The target is the DnaA protein helix-turn-helix from Chitinophagaceae.

Target sequence: MPKNQSRVNTISPVYREMIEKVTDATCQYFSVTKDQLTSEYKLSNARHLCFYIIMENAKGVYDYDIGKFFNRKRTAVQYGIGCVSAHVNIYRQTLGDLNAIVGIANTFEKKYEWHLQPISIQR

Starting minibinder: LSKRALRKLLKAFGDLISEYQSILKNAKEDDDDDIDEEELLKDLMSDFEASYEKAVAEEAEEEEEEA

The two are predicted to dock like this:
């Protein structure tokens, strides 16, 4: 058995709960399952909105960590976040979707104390 | 689509392509094995469709406001 078992879980329990609740909120908002959100390429936009919210709120979490949760390469996570960052300035629906998901996630019963911030853009 | 909506769509497509190309370029320069080109391409194709749908929805909202 490897002696490096202590490295398997570098993410704090608070951030792990946050990731799980944002994922659940995304699934609820788009009426899909976690398995669908993780595996179906046609849900790329929904999945990338989820990545963006996590990265904006969980400052100790890296794109590699998110990728492990979603069984995606780090580069796929980075691509998705970059696309959402670009499109939030083009489409009202992108910002609306982000904030709807944030609102849902903040309503869930939580073991730890945290609150997601609404997404805002300049102009 | 109106000219305004088409300009938004072309901008959105360009941003998707630019991000895709940036990721591929950086991975090649860093010799990064943590990349799957097919995975990214499938996401890119899906994102084109999603961006088109957003452009259509926004134009429909604008027409409704005028009525």
């Amino acid at each position: 058995m490897p002696k490096n078992q202590s490295r398997v879980n570098t993410i704090s329990p608070v951030y792990r709960e946050m990731i799980e609740k944002v994922t659940d909120a995304t699934c609820q908002y788009f009426s899909v399952t976690k398995d669908q959100l993780t595996s179906e390429y046609k849900l790329s936009n929904a999945r990338h909105l989820c990545f963006y919210i996590i990265m904006e709120n969980a400052k100790g979490v890296y794109d590699y960590d998110i990728g492990k949760f979603f069984n995606r390469k780090r580069t796929a996570v980075q691509y998705g976040i970059g696309c959402v960052s670009a499109h939030v300035n083009i489409y009202r629906q992108t910002l609306g979707d982000l904030n709807a998901i944030v609102g849902i996630a903040n309503t869930f019963e939580k073991k730890y104390e945290w609150h997601l911030q609404p997404i805002s853009i300049q102009r | 689509l109106s000219k305004r909506a088409l300009r938004k769509l072309l901008k959105a497509f360009g941003d998707l392509i630019s991000e895709y190309q940036s990721i591929l370029k950086n991975a090649k320069e860093d010799d990064d094995d943590d990349i799957d080109e097919e995975e990214l391409l499938k996401d890119l194709m899906s994102d084109f469709e999603a961006s088109y749908e957003k452009a259509v929805a926004e134009e429909a909202e604008e027409e409704e406001e005028e009525a």

Every structure here was computed rather than measured, and each effect on binding reflects how a structure prediction model judged the interface.

The first variant, L16K+E19Y+Q21L+K54R, was predicted to bind far more weakly than the starting design. On the binder's first helix, Lys16 added a hydrogen bond to the target's His87, Tyr19 added one to the target's Gln78 backbone, and position 21 stayed out of the interface. On the second helix, Arg54 kept lysine's contacts with the target's Asn45 and Tyr91. However, the binder's Lys11 and Ala12 lost hold of the target's Ile90 and His87, respectively, so the new bonds may have come at the cost of helix fit.

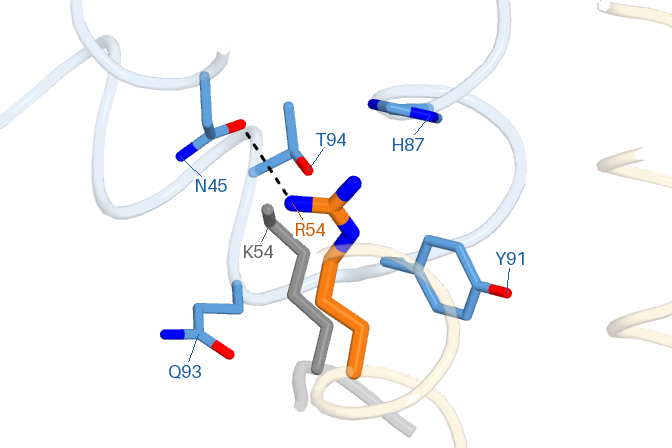
K54R, with the old side chain in gray, the new one in orange and target residues, including Asn45 and Tyr91, in blue. Dashes in these pictures mark polar contacts in a single prediction; some don't hold up in repeat predictions, and the text doesn't count them.

K54M alone ranked better and became the running best. The binder's lysine had hydrogen-bonded to the target's Asn45 and rested against Tyr91. Methionine gave up that bond and settled among the target's His87, Tyr91 and Gln93, while the binder's Ser51 also reached His87. A flexible, uncharged side chain probably suited these rings better than a charged tip.

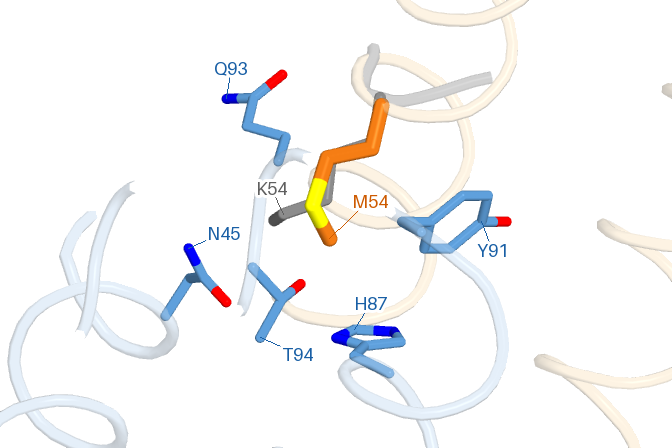
K54M with the target's Asn45, His87, Tyr91 and Gln93.

With D15Y+E19Y+S51N+M54R, the modelled interface deteriorated sharply. On the first helix, Tyr15 lay more fully against the target's Ala86 and Ile90, and Tyr19 kept glutamate's partners. The binder's Arg54 bonded to the target's Asn45, Thr94 and Asp97, but both it and Asn51 lost contact with His87. The extra polar bonds may not have repaid the loss of methionine's packing, though any of the mutations could have contributed.

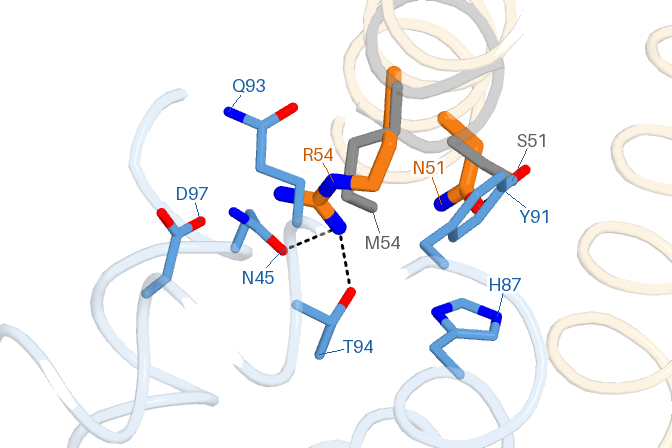
M54R and S51N with the target's Asn45, His87, Tyr91, Thr94 and Asp97.

L9K+D34W+L40Q+K42V brought a large predicted loss, and the model could not place the binder reliably. Asp34, in the loop between the binder's helices, had held the target's Arg74 by both charge and backbone, and the binder's Leu40 had covered the target's Ala76 and Tyr79. Removing that acid and making the leucine polar seem likelier causes than the changes at the lightly engaged positions 9 and 42.

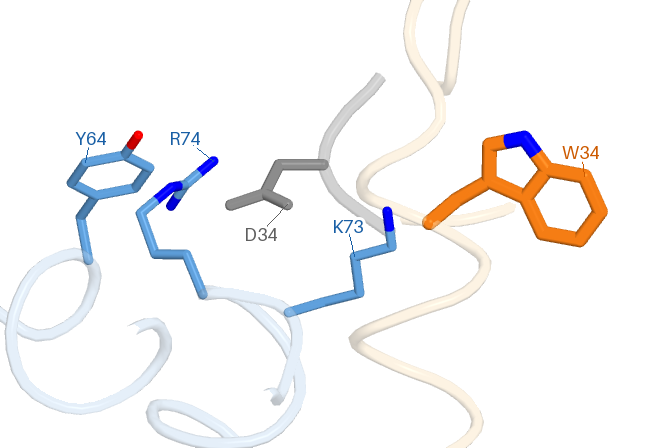
D34W, overlaid on the earlier design's pose, with the target's Tyr64, Lys73 and Arg74.

D43S+L44K+M54R+V56L also ranked far worse, again without a trustworthy docking position. All the mutations fell on the second helix, where Asp43 had formed a salt bridge with the target's Arg47 and Leu44 had leaned on the target's Tyr79. The variant removed that acid, put a charge in the leucine's place and gave up Met54, so no single cause stood out. The binder's Val56 had had no regular partner.

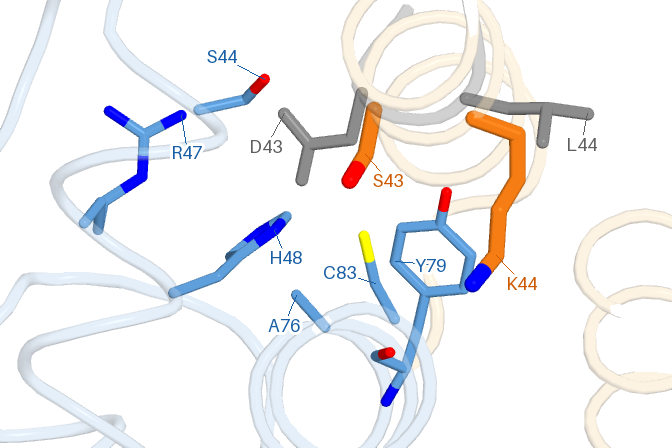
D43S and L44K, overlaid on the earlier design's pose, with the target's Arg47, His48 and Tyr79.

K11R+Y20F+I35F+K42M underperformed in silico. The binder's Arg11, Phe35 and Met42 met the same target residues as their predecessors: Ile90, Thr75 and Tyr41, respectively. On the first helix, Phe20 only grazed the target's Tyr79, which tyrosine had contacted properly. These small differences did not clearly explain the result.

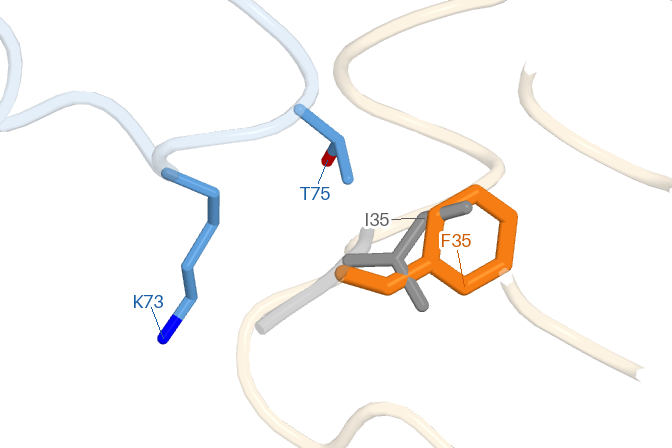
I35F with the target's Lys73 and Thr75.

A12I+L16D+I23S+E39P was predicted to bind much more weakly. On the first helix, Ile12 spread across the target's surface from Ala86 to Tyr91 and Asp16 bonded to its His87, but Ser23 hardly reached the target's Thr75, Gln78 and Tyr79. Pro39 lost glutamate's salt bridge with the target's Arg72 and, lacking a backbone NH, may have disturbed the start of the second helix. The binder's Asp34 also let go of the target's Arg74.

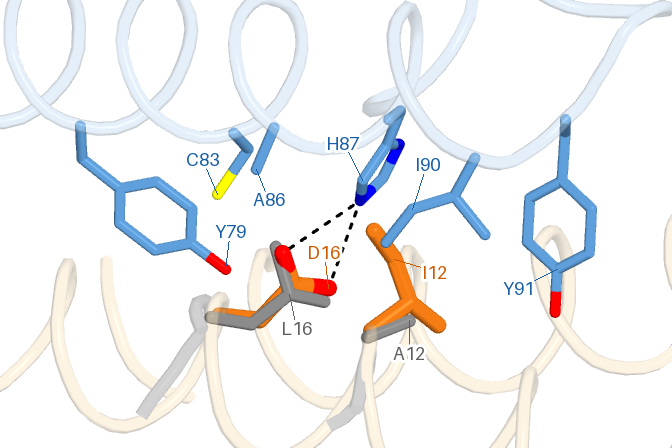
A12I and L16D with the target's Cys83, Ala86, His87, Ile90 and Tyr91.

E19Y+I23L+D32E+I35S fell far behind the running best in the predictions. The binder's Tyr19 again reached the target's Gln78 backbone, while Leu23 lost isoleucine's contact with the target's Thr75. In the loop, Ser35 also lost Thr75, and neither Glu32 nor the unchanged Asp34 kept a salt bridge with the target's Arg74. The loop's weakened grip offered a plausible explanation.

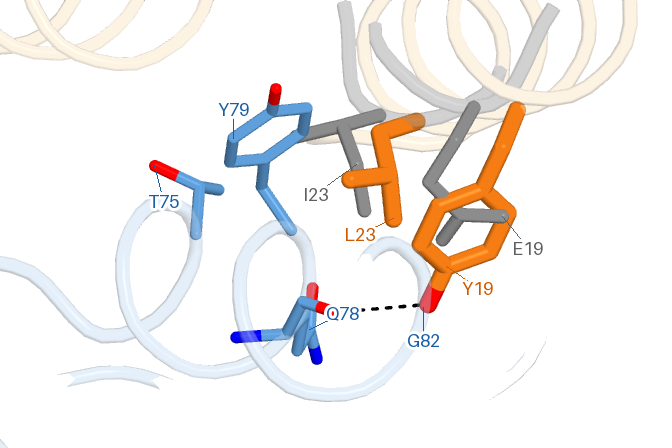
E19Y and I23L with the target's Thr75, Gln78, Tyr79 and Gly82.

K8R+I23T+I35M+E58Q gave a predicted gain and took over as the running best. The binder's Arg8 stayed on the target's Ile90, the smaller Thr23 still touched Thr75 and Tyr79 of the target, and Met35 retained Thr75. Late in the second helix, Gln58 traded a salt bridge with the target's Arg92 for a bond to its backbone. The binder's Asp34 and Glu39 gained backbone bonds to the target's Arg74 and Lys73, respectively, suggesting a better-seated loop, though no one mutation could be credited.

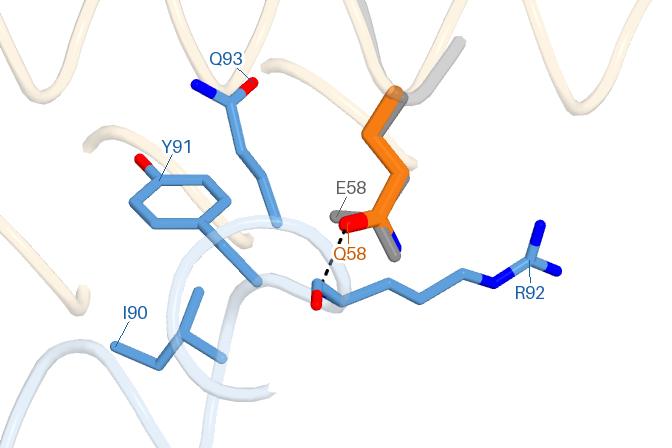
E58Q with the target's Tyr91, Arg92 and Gln93.

The modelled interface deteriorated with L16T+D32E+D43L+L44V. The binder's Thr16 touched the target's Tyr79 instead of Cys83 and His87, while Val44 kept leucine's contact with Tyr79. In the loop, Glu32 again missed the target's Arg74, and on the second helix, Leu43 could not replace aspartate's salt bridge with the target's Arg47. Losing these charge pairs probably mattered.

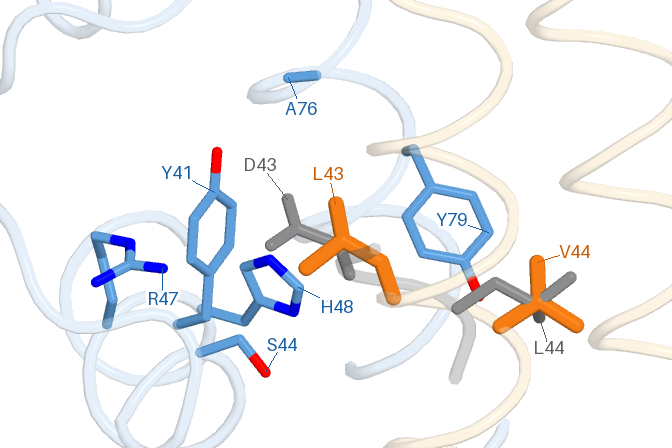
D43L and L44V with the target's Ser44, Arg47, His48 and Tyr79.

A12G+E19M+Y20F+A50S was predicted to bind more tightly, and all its mutations were carried forward. On the first helix, Gly12 exchanged alanine's contact with the target's Tyr91 for a backbone hydrogen bond to His87. The binder's Met19 lay across the target's Tyr79, Gly82 and Cys83, a largely nonpolar patch that plausibly preferred it to glutamate. The binder's Phe20 and Ser50 kept their target partners, Tyr79 and Asn45. Y20F had also appeared in a variant that ranked worse, so its own effect remained unclear.

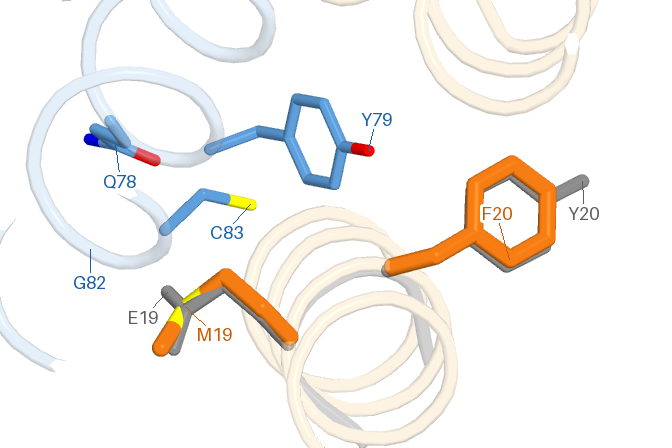
E19M and Y20F with the target's Gln78, Tyr79, Gly82 and Cys83.

R8K+M19Y+T23L+A55V ranked far worse. The binder's Lys8 kept arginine's contacts, and Val55 leaned more on the target's Tyr91. But Tyr19 and Leu23 shifted toward the target's Gln78, leaving Cys83 and Thr75, and the binder's Lys11, Gly12 and Asp15 lost contacts. Every variant with Tyr19 had suffered a large predicted loss, suggesting that its ring fitted poorly, although it was never tested alone.

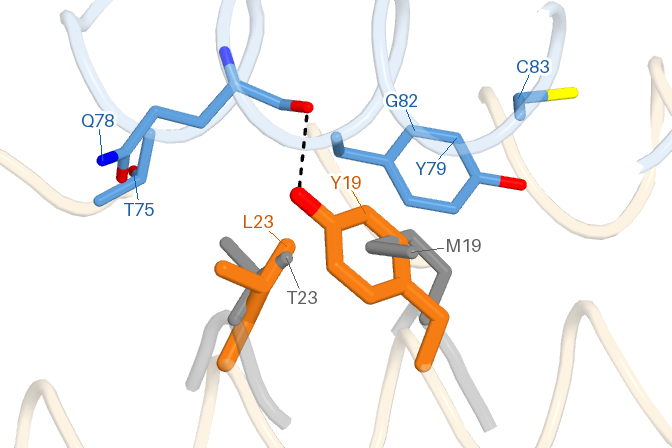
M19Y and T23L with the target's Thr75, Gln78, Tyr79, Gly82 and Cys83.

For E39Q+S46Q+S51H+A55W, the outcome was a large predicted loss. Along the second helix, Gln39 lost the salt bridge with the target's Arg72 and the bond to its Lys73 backbone. The binder's Gln46 still touched the target's Tyr41 and Lys42 but lacked serine's hydrogen bonds to them and to Ser44. The larger His51 and Trp55 both met the target's Tyr91, which apparently could not compensate.

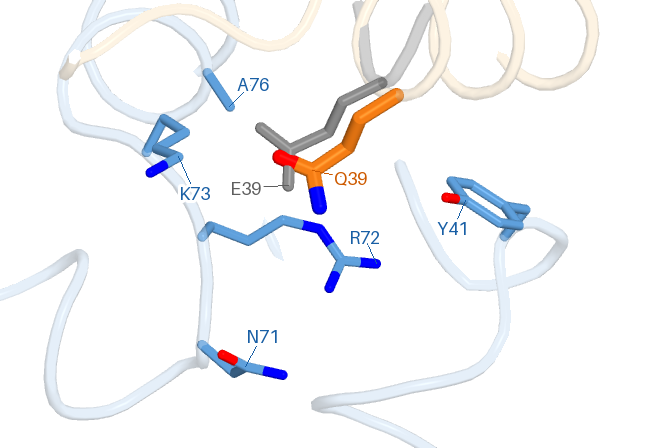
E39Q with the target's Tyr41, Arg72, Lys73 and Ala76.

D43K by itself was predicted to bind far more weakly. In the middle of the binder's interface, aspartate had paired with the target's Arg47 while nestling against Ser44, His48 and Tyr79. Lysine retained only Tyr79, and contacts also fell away on the binder's first helix and loop. Together with the serine and leucine variants, this pointed to a need for negative charge opposite Arg47.

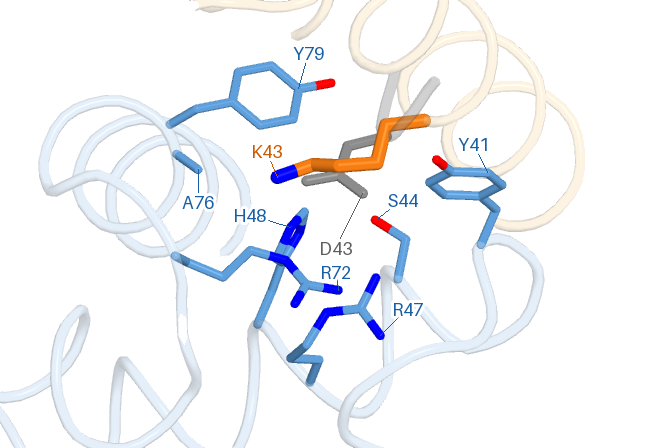
D43K with the target's Ser44, Arg47, His48 and Tyr79.

R8W+E39D+L40T+E61R underperformed badly in silico. The binder's Trp8 stayed on the target's Ile90. Its shorter Asp39 preserved the salt bridge with the target's Arg72 but no longer reached Lys73 or Ala76, and Thr40 lost the target's Thr75 and Ala76. Near the end of the second helix, Arg61 replaced an attraction to the target's Arg92 with a like charge. Both thinner packing and repulsion could have contributed.

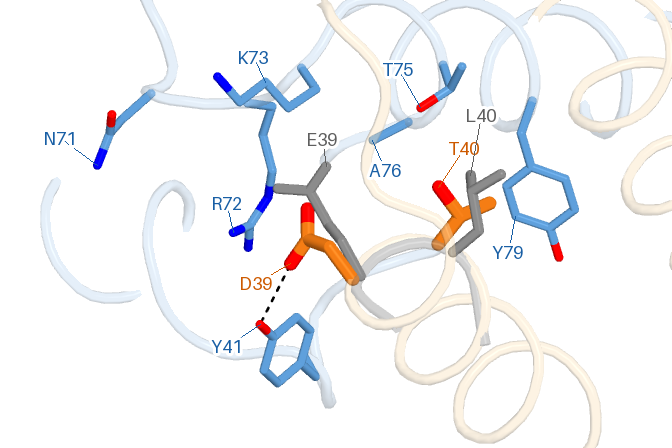
E39D and L40T with the target's Arg72, Lys73, Thr75, Ala76 and Tyr79.

G12W+M35E+A57R+E62I made the modelled interface much worse. The binder's Trp12 contacted the target's His87 and Tyr91, yet Lys11, Asp15 and Phe20 on the same helix lost their partners, as though the bulky ring had propped it away. In the loop, Glu35 still touched the target's Thr75. On the second helix, Arg57 bonded to the target's Gln93, while Ile62 gave up a salt bridge with the target's Arg92.

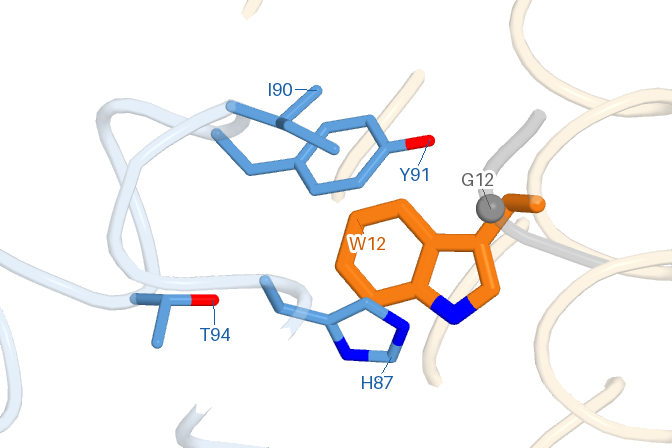
G12W with the target's His87, Ile90 and Tyr91.

The single mutation M35D ranked worse. Methionine had rested on the target's Thr75, whereas aspartate found no lasting partner, and the binder's Asp32 and Asp34 lost bonds to the target's Arg74. A short, charged side chain probably could not supply the packing that steadied this already acidic loop.

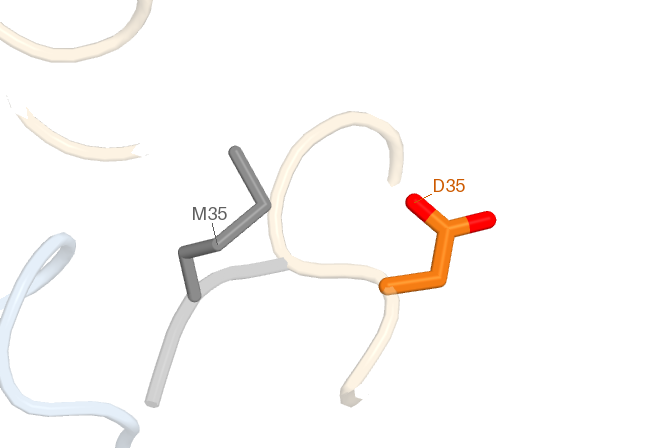
M35D, with the old binder overlaid on the new pose and no target residue near enough to draw.

D15H+M19A+E39R+S50E produced a large predicted loss. The binder's His15 added contact with the target's Ile90 and Glu50 stayed beside the target's Asn45, but Ala19 no longer reached Gly82 or Cys83 on the target. The binder's Arg39 bonded to the target's Tyr41 while bringing positive charge next to Arg72. That reversal and the lost methionine packing were the likeliest causes.

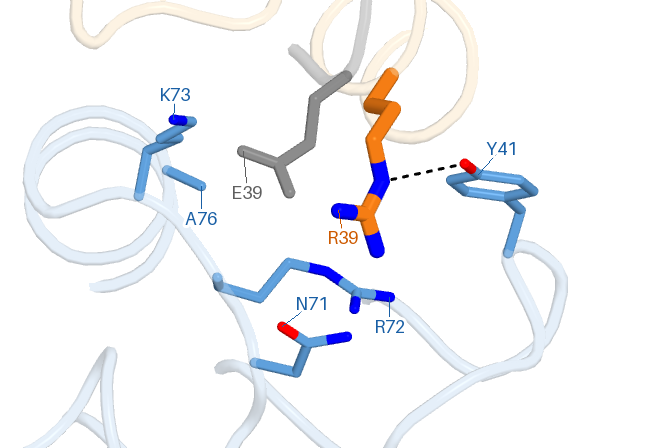
E39R with the target's Tyr41, Arg72, Lys73 and Ala76.

The best design overall combined K8R+A12G+E19M+Y20F+I23T+I35M+A50S+K54M+E58Q. It ranked far better than the start, with a confidently predicted interface.

Final sequence: LSKRALRRLLKGFGDLISMFQSTLKNAKEDDDDDMDEEELLKDLMSDFESSYEMAVAQEAEEEEEEA

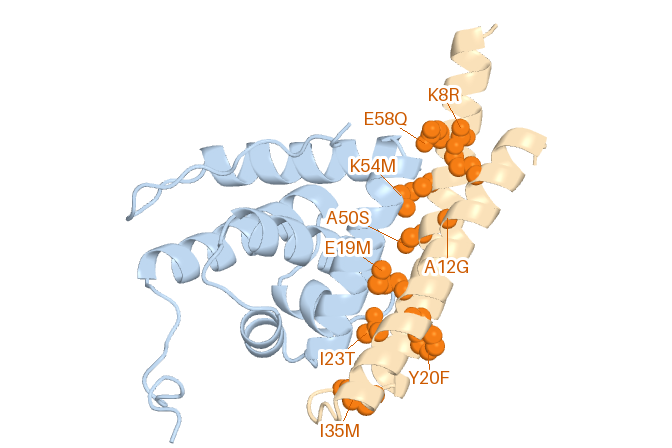
The whole final complex, with the target in pale blue, the binder in pale orange and side chains that differ from the start as orange spheres.

Against this target, the predictions favored acids facing its arginines. The clearest case was the binder's Asp43 opposite Arg47, with support from grouped mutations for Glu39 opposite Arg72, Asp32 and Asp34 beside Arg74, and Glu61 and Glu62 near Arg92. Positive charge at binder positions 39, 43 and 61 is best avoided.

Between those anchors, the predictions favored moderately sized nonpolar side chains. The binder's Met54 against the target's Tyr91 and Met35 against its Thr75 had direct support from single mutations. The binder's Leu16, Met19, Phe20, Leu40 and Leu44 covered the target's surface around Tyr79 and Cys83. Small residues appeared to suit the close approaches, with glycine at binder position 12 and serines at 46 and 51. Bulk at 12, tyrosine at 19, arginine at 54 and aspartate at 35 all accompanied predicted losses, and a new hydrogen bond was seldom enough when existing packing or charge pairs gave way.